# Side-chain swaps in a minibinder against an Algoriphagus 2'-5' RNA ligase

The site on this Algoriphagus 2'-5' RNA ligase mixes hydrophobic side chains with hydroxyls, histidines and charged groups. A binder must cover the former without leaving the latter short of hydrogen-bond partners.

Target sequence: MKNMEKYFLAILPSEEIFNRAEQIKNELKEKFNVKYALKSPAHITVKMPFPFDENREAQLIEKLGSFLKSYPCFDLRIAGIHHFGNRVIYSKVAESEALRTLQEDLRKFCRLHLHLVEELSDRNYTPHMTLAFKDIKPKIYDQIFEFVNKQPIEGAFSVHQICLLKKVEGRWKVIFHLDLQCKS

Starting binder, 70 residues: QDEVDRVFNAFFDALDDEGIRRAMKKFKNGNQDDFIAKVAKKSGKKFTKEELEELKQMFLFYFFDFLQFE

Predicted complex (target, then binder):
């Protein structure tokens, strides 16, 4: 009997950037009741959510780990606060050839070798870190954006691993860290 | 761009969660350019090719996050 659960793959930023992003998200909840983004730890998606048989989770981890360990560690930069309309507030990820290459190869590996569902955004990839989403009240959007924009989320960090997250009781939980190759 | 933002905002202002879910499925399972053209036509405003592409990227981004955080 299959037991389908949901998973995705992401980069978590450095502890400093992660804690700052989490602090902002919690302050948005406290000050504005904007809390939808708290369903996940701060992250940058590299593979969109996919269903997978939980009974084969160890095999998923093994195959992803074997694939990813051949990829070099690399640096990323978080580049300020941005928005789309009054519905999304996010941080941009600066252009990275290493990330672009990893994401494209991972997308193909997932489709061709793991037979995972491929989402439209996996083929049209725009890396970002969402801070507020969906439950932003339009009439107070300017206050919310100003609040977020006063607290800089900018910086560089080294990516040493890709995290596997699993949806547990309505929230995303990191269940494994898949190492990259830092001494390539 | 204010006009692209207004069309984007108005589209989602009219929908509850189930409406957003249905729109997302239609967008990703169908032709994205046709979806955007229909949204733009209902606004009654004319958009350049570049503005329509921007609108498409905004919808893609929003549905990406909706799927992610659903």
């Amino acid at each position: 009997m299959k037991n389908m659960e949901k998973y995705f793959l992401a980069i978590l930023p450095s502890e400093e950037i992660f804690n700052r992003a989490e602090q902002i998200k919690n302050e948005l909840k406290e000050k504005f009741n904007v809390k939808y983004a708290l369903k996940s730890p701060a992250h940058i998606t590299v593979k969109m959510p996919f269903p997978f048989d939980e009974n084969r989770e160890a095999q998923l981890i093994e195959k992803l780990g074997s694939f990813l360990k051949s990829y070099p560690c690399f640096d990323l930069r978080i580049a300020g606060i941005h928005h789309f309309g009054n519905r999304v507030i996010y941080s941009k990820v600066a252009e990275s050839e290493a990330l672009r290459t990893l994401q494209e190869d991972l997308r193909k590996f997932c489709r061709l070798h793991l037979h995972l569902v491929e989402e439209l955004s996996d083929r049209n990839y725009t890396p970002h870190m969402t801070l507020a989403f969906k439950d932003i009240k339009p009439k107070i959007y300017d206050q919310i954006f100003e609040f977020v924009n006063k607290q800089p989320i900018e910086g560089a960090f080294s990516v040493h691993q890709i995290c596997l997250l699993k949806k547990v009781e309505g929230r995303w939980k990191v269940i494994f860290h898949l190492d990259l190759q830092c001494k390539s | 761009q204010d006009e692209v933002d207004r069309v984007f905002n108005a589209f989602f202002d009219a929908l509850d969660d189930e409406g957003i879910r249905r729109a997302m499925k239609k967008f990703k399972n169908g032709n994205q350019d046709d979806f955007i053209a229909k949204v733009a036509k209902k606004s009654g405003k004319k958009f350049t090719k570049e503005e329509l592409e921007e609108l498409k990227q905004m919808f893609l981004f929003y549905f990406f996050d909706f799927l992610q955080f659903e």

All structures and effects described here were computed, and none was measured. Each round applied swaps to the best binder so far, called the reference, which was initially the starting sequence.

## Round 1: N9P+M58H+F69L

N9P+M58H+F69L was strongly disfavored by the calculation. In binder helix 1, Pro9 lost the hydrogen bond that Asn9 had made to the target's Asn86 backbone, and proline may also have strained the helix. In helix 4, His58 still met target Phe84, while Leu69 kept target Tyr36 but traded Ala37, Ser40 and Thr130 for Phe133. No swap could be blamed individually.

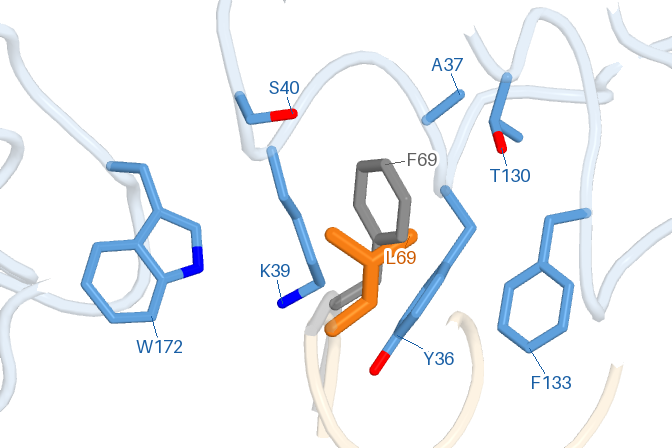
F69L near target Tyr36, Ala37, Thr130 and Phe133, with the old side chain gray, the new one orange and target residues blue. The close-ups each come from a single predicted structure, whose polar contacts are dashed; the text goes by what most predictions agree on, which may be fewer bonds.

## Round 2: K28L+Q32Y

Predicted affinity decreased with K28L+Q32Y. Leucine in binder helix 2 could not replace the salt bridge from Lys28 to target Glu119, while Tyr32 in helix 3 lay against target Leu120 as glutamine had. The bridge from binder Asp17 to target Lys134 also disappeared, so lost charge pairing was a plausible cause.

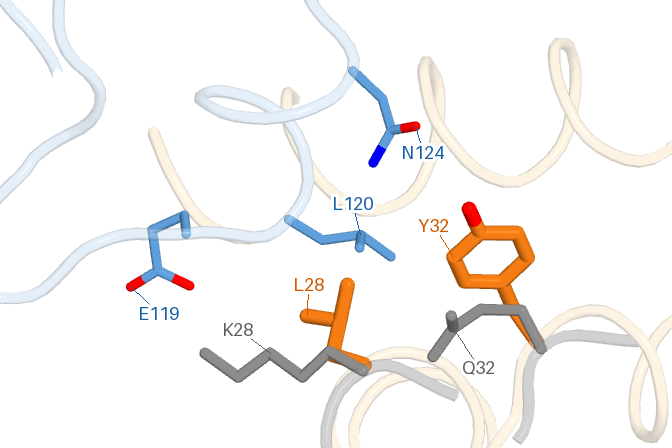
Q32Y and K28L with target Glu119, Leu120 and Asn124.

## Round 3: N9R+F12N+F61L

N9R+F12N+F61L was predicted to weaken binding sharply. Binder Arg9 lost the hydrogen bond to target Asn86. Asn12 formed one to that residue, but offered target Arg87 no aromatic face. In helix 4, Leu61 exchanged target Val88 for Thr126. The cost could not be divided among the three.

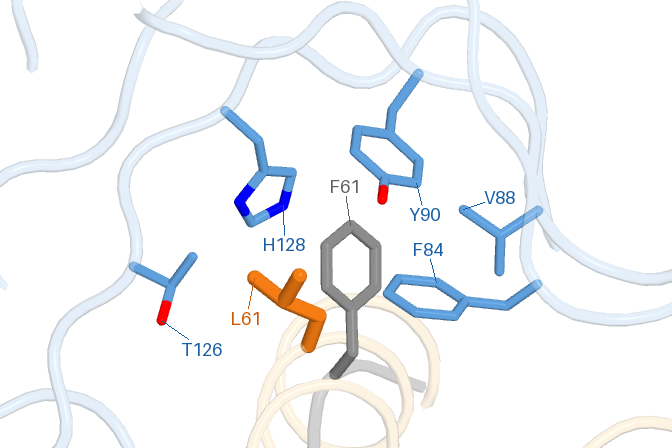
F61L among target Phe84, Val88, Tyr90, Thr126 and His128.

## Round 4: L60N+D65Y+Q68N

The calculation heavily disfavored L60N+D65Y+Q68N, all in binder helix 4. Asp65 had hydrogen-bonded to target His128 and Thr130, whereas the bulky tyrosine turned toward Met48 and Ser121. The shorter Asn68 lost glutamine's hold on target Phe8, Thr45, Pro49 and Trp172, and Asn60 lost target Asn124. Dismantling the central polar contacts probably contributed.

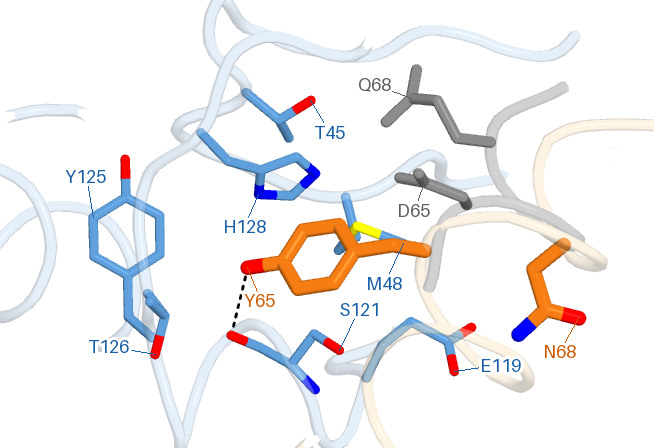
D65Y and Q68N with target Thr45, Met48, Glu119, Ser121 and His128.

## Round 5: F12W+D13H+F61I

With F12W+D13H+F61I, predicted affinity decreased. Binder Trp12 still rested on target Arg87, but His13 lacked the negative charge that had paired Asp13 with that arginine, a possible source of the loss. Ile61 gave up target Val88 and Tyr90 and reached Thr126.

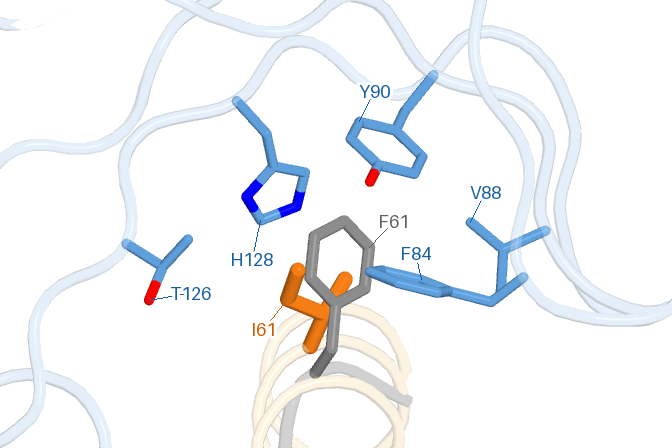
F61I beside target Phe84, Val88, Tyr90, Thr126 and His128.

## Round 6: Q57F+F66W+Q68I

Q57F+F66W+Q68I was predicted to strengthen binding and became the reference. Binder Ile68 gave up glutamine's hydrogen bond to target Thr45 but nestled against Thr45, Met48 and Pro49, keeping its backbone bond to Trp172. Trp66 laid a larger ring on target Phe133 and Lys134, while position 57 still had no stable partner. Better hydrophobic coverage may have supplied the gain.

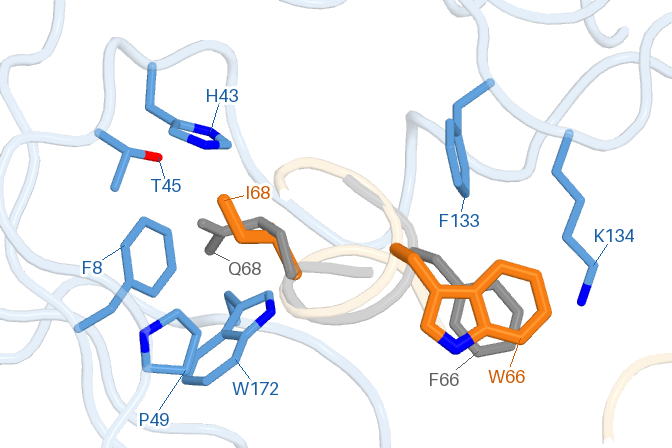
Q68I and F66W with target Thr45, Pro49, Phe133, Lys134 and Trp172.

## Round 7: F64H+F69L

The calculation favored F64H+F69L, and both swaps were carried forward. Binder His64 kept most of phenylalanine's packing and added hydrogen bonds to target Thr45 and Ser121, suggesting that a polar ring suited this hydroxyl-lined spot. Leu69 retained target Ala37, Thr130 and Phe133, and binder Glu70 took over contact with Tyr36. F69L, part of the unfavorable round 1, was thus acceptable in this setting.

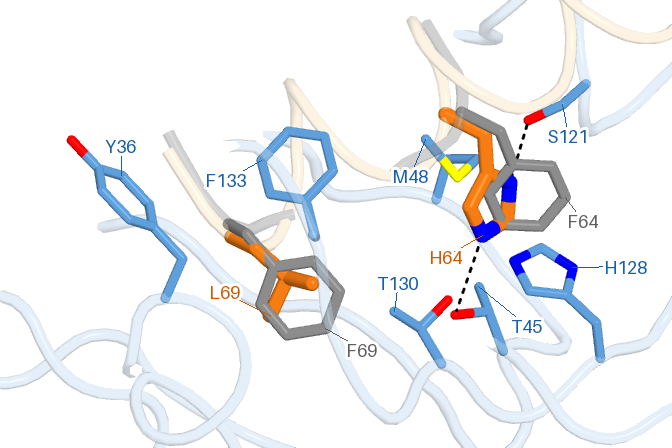
F69L and F64H with target Tyr36, Thr45, Ser121, His128, Thr130 and Phe133.

## Round 8: K28W+L67M

K28W+L67M left predicted affinity essentially unchanged and was not retained. Binder Trp28 replaced the salt bridge to target Glu119 with a hydrogen bond and broader packing, which may have compensated in a way leucine could not in round 2. In helix 4, Met67 kept leucine's target partners, Met48 and Glu119.

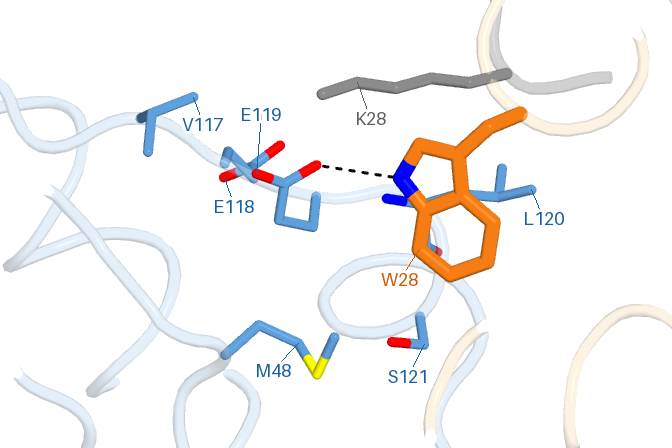
K28W near target Glu119, Leu120 and Ser121.

## Round 9: M58I+F61G+Y62F

Predicted affinity increased with M58I+F61G+Y62F, which became the reference. Binder Ile58 stayed on target Phe84, and Phe62 stayed against target Arg87 and Phe133 without tyrosine's hydrogen bond. Gly61 abandoned nearly all of phenylalanine's packing on target Phe84, Val88, Tyr90 and His128. Although binder Asp65 gained target Val88, the contacts did not readily explain the improvement.

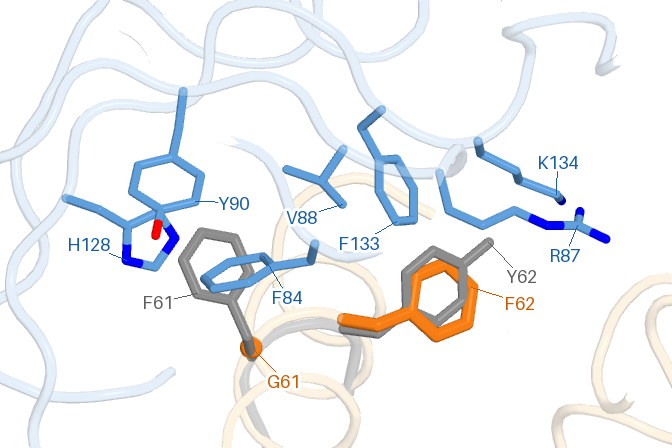
Y62F and F61G with target Phe84, Arg87, Val88, Tyr90, His128 and Phe133.

## Round 10: A37K+L67Q+E70N

The calculation was indifferent to A37K+L67Q+E70N, so the reference stood. Position 37, in binder helix 3, stayed clear of the target, and Gln67 kept target Met48 but lost Glu119. At the binder's C terminus, Asn70 left target Tyr36 and replaced the salt bridge to Lys134 with a hydrogen bond, apparently an adequate substitute.

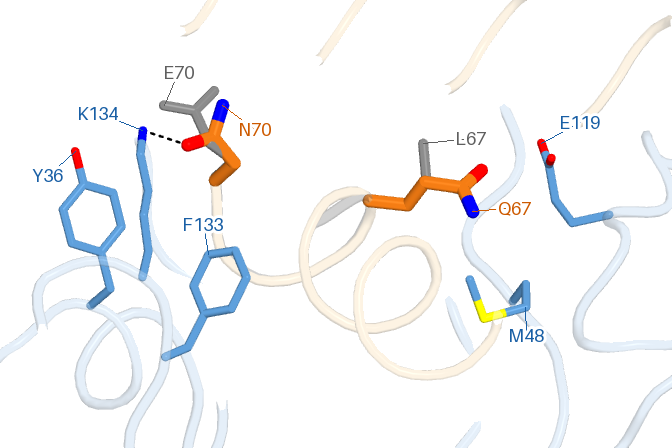
E70N and L67Q with target Tyr36, Met48, Glu119, Phe133 and Lys134.

## Round 11: L60Q+L67Q+E70N

Predicted binding held steady with L60Q+L67Q+E70N, which was not adopted. Binder Gln60 preserved leucine's packing on target Leu120 and Asn124 and added hydrogen bonds to Ser121 and Asn124. Gln67 bonded to target Glu119, and Asn70 to Lys134. The new bonds may only have repaid the cost of removing water from the amides.

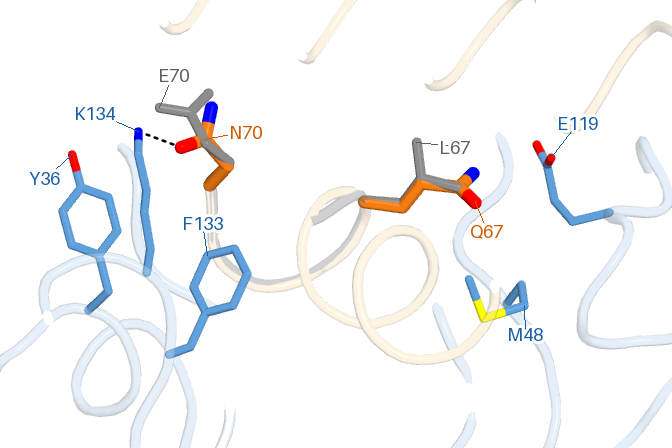
E70N and L67Q beside target Met48, Glu119, Phe133 and Lys134.

## Round 12: L60A+F62E+E70Q

Predicted affinity decreased steeply with L60A+F62E+E70Q. Binder Ala60 no longer reached target Leu120 or Asn124. Glu62 lost target Phe133 and paired with Arg87, while binder Asp13 lost its own bridge to that arginine, suggesting competition. Gln70 left target Tyr36, Phe133 and Lys134 for backbone hydrogen bonds with Lys6 and Lys167.

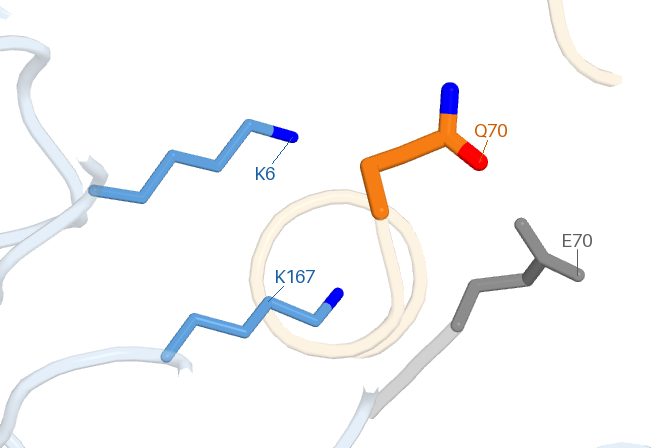
E70Q with target Lys6 and Lys167, the old binder overlaid on the new pose.

## Round 13: L67Q+E70N

L67Q+E70N had no appreciable effect on predicted binding and was set aside. Binder Gln67 again touched target Met48 and bonded to Glu119, and Asn70 bonded to target Lys134. Comparison with rounds 10 and 11 indicated that A37K and L60Q had each been roughly neutral alongside this pair.

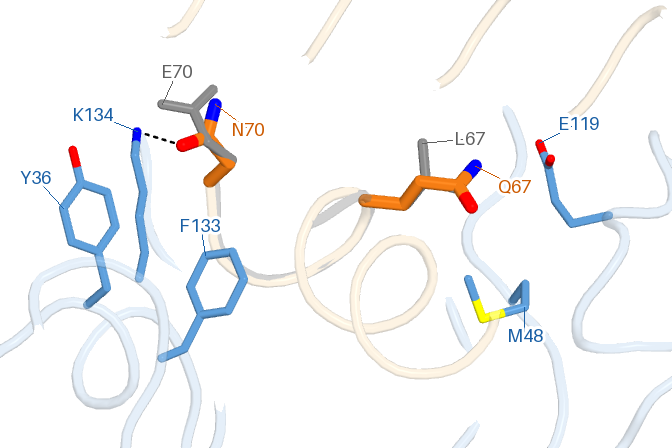
E70N and L67Q near target Tyr36, Met48, Glu119, Phe133 and Lys134.

## Round 14: F27T+L69M+E70Q

F27T+L69M+E70Q was predicted to weaken binding greatly. In binder helix 2, Thr27 still touched target Leu120 with a much smaller side chain, and binder Gln32 lost that contact. Met69 kept leucine's partners and added target Ser40. Gln70 again failed to hold target Lys134, a possible contributor, although E70Q was never tested alone.

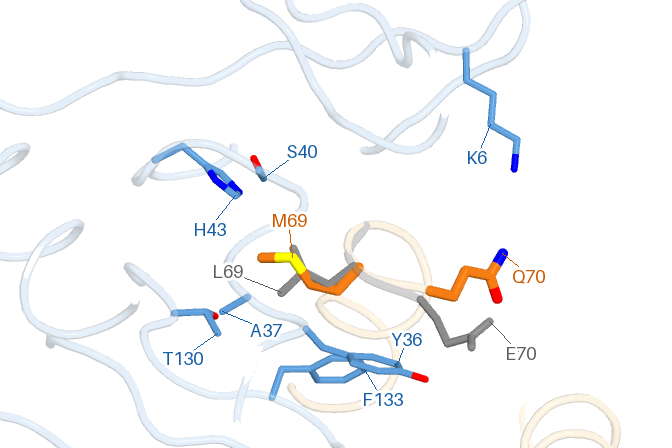
L69M and E70Q with target Tyr36, Ala37, Ser40, Thr130 and Phe133.

## Round 15: D17E+Q32R+F62S

D17E+Q32R+F62S was markedly disfavored by the calculation. Binder Glu17 and Arg32 kept their respective target partners, Lys134 and Leu120, but Ser62 lost target Phe133 and only grazed Arg87. As in round 12, binder Phe12 and Asp13 lost their polar links to Arg87, suggesting that the ring at position 62 helped hold that arginine in place.

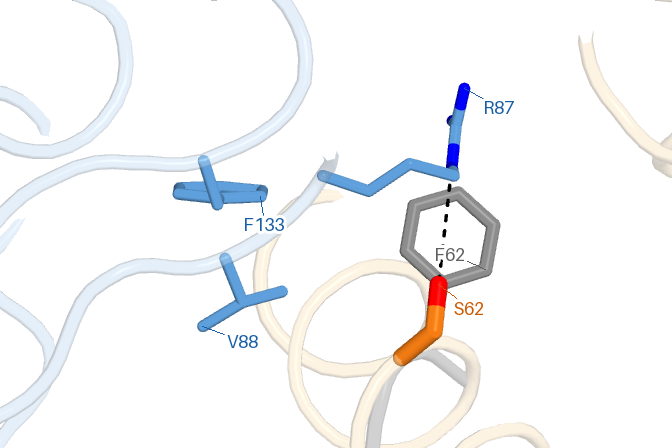
F62S with target Arg87, Val88 and Phe133.

## Round 16: D2T+L60Q+E70N

Predicted affinity hardly moved with D2T+L60Q+E70N, and the reference remained. Position 2, in the binder's N-terminal loop, had no lasting target contact before or after. Gln60 bonded to target Asn124 and Asn70 to Lys134, while binder His64 lost its bond to target Thr45, perhaps an even trade.

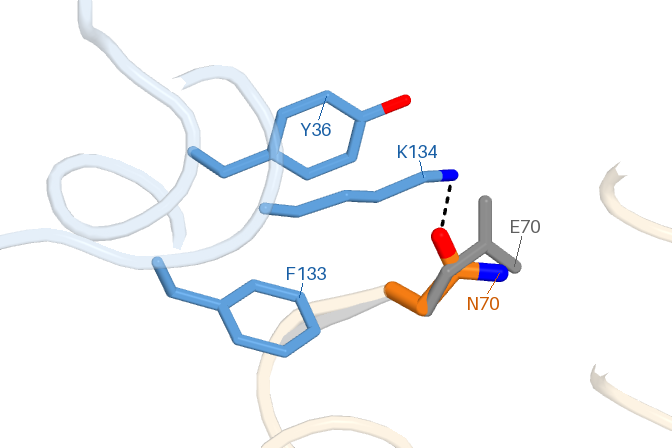
E70N beside target Tyr36, Phe133 and Lys134.

## Round 17: F12I+F57M

F12I+F57M was neutral in the calculation and was not kept. Binder Ile12 still leaned on target Arg87, though without the backbone hydrogen bond. Phe57 had by now settled against target Phe84 and Thr126, which methionine only brushed. Neither ring appeared essential when another hydrophobic side chain replaced it.

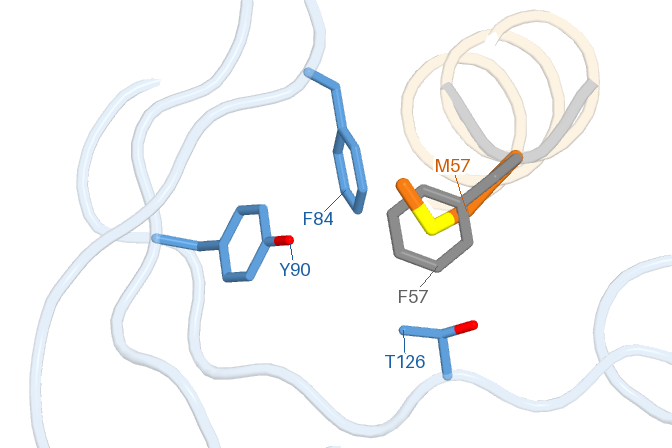
F57M near target Phe84, Tyr90 and Thr126.

## Round 18: D33L+L60Q+E70N

D33L+L60Q+E70N gave about the same predicted affinity as the reference and did not replace it. Position 33, in binder helix 3, had no steady target partner with either side chain. Gln60 and Asn70 again hydrogen-bonded to target Asn124 and Lys134, with no evident net benefit.

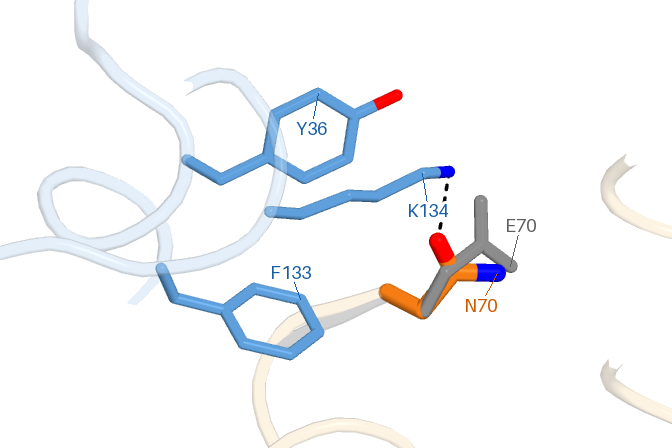
E70N with target Tyr36, Phe133 and Lys134.

## The final design and what the target wants

The best design came from round 9 and carried Q57F+M58I+F61G+Y62F+F64H+F66W+Q68I+F69L, all in helix 4. Its interface was modelled with confidence, and it was predicted to bind far more strongly than the starting design.

Final sequence: QDEVDRVFNAFFDALDDEGIRRAMKKFKNGNQDDFIAKVAKKSGKKFTKEELEELKFIFLGFFHDWLILE

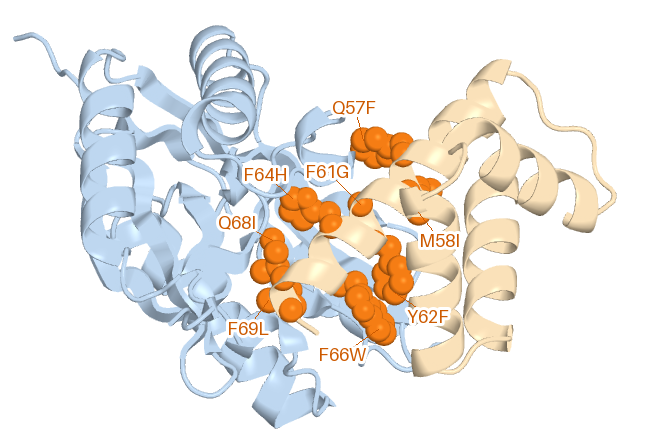
The whole final complex, with the target pale blue, the binder pale orange and side chains that differ from the start as orange spheres.

The predictions favored an interface carried by binder helix 4, with a polar center and hydrophobic flanks, although most swaps were judged only in combination. At the center, binder His64 bonded to target Thr45 and Ser121, and Asp65 to target His128 and Thr130. Around them, the favored designs had aromatic rings at 62 and 66 and leucine at 69 against target Phe133, a branched hydrophobe at 68 against Met48 and Pro49, and a hydrophobe at 58 against Phe84. Position 61 needed no side chain in the final setting, and positions 60 and 67 accepted leucine or glutamine.

At the rim, the predictions favored keeping binder Asn9 for target Asn86, a hydrophobe at 12 and Asp13 for Arg87, lysine or tryptophan at 28 for Glu119, and glutamate or asparagine at 70 for Lys134. They argued against combinations that broke these links, put proline at 9, replaced the ring at 62 with serine or glutamate, put tyrosine at 65, or shortened the side chains at 27 and 60 beside target Leu120.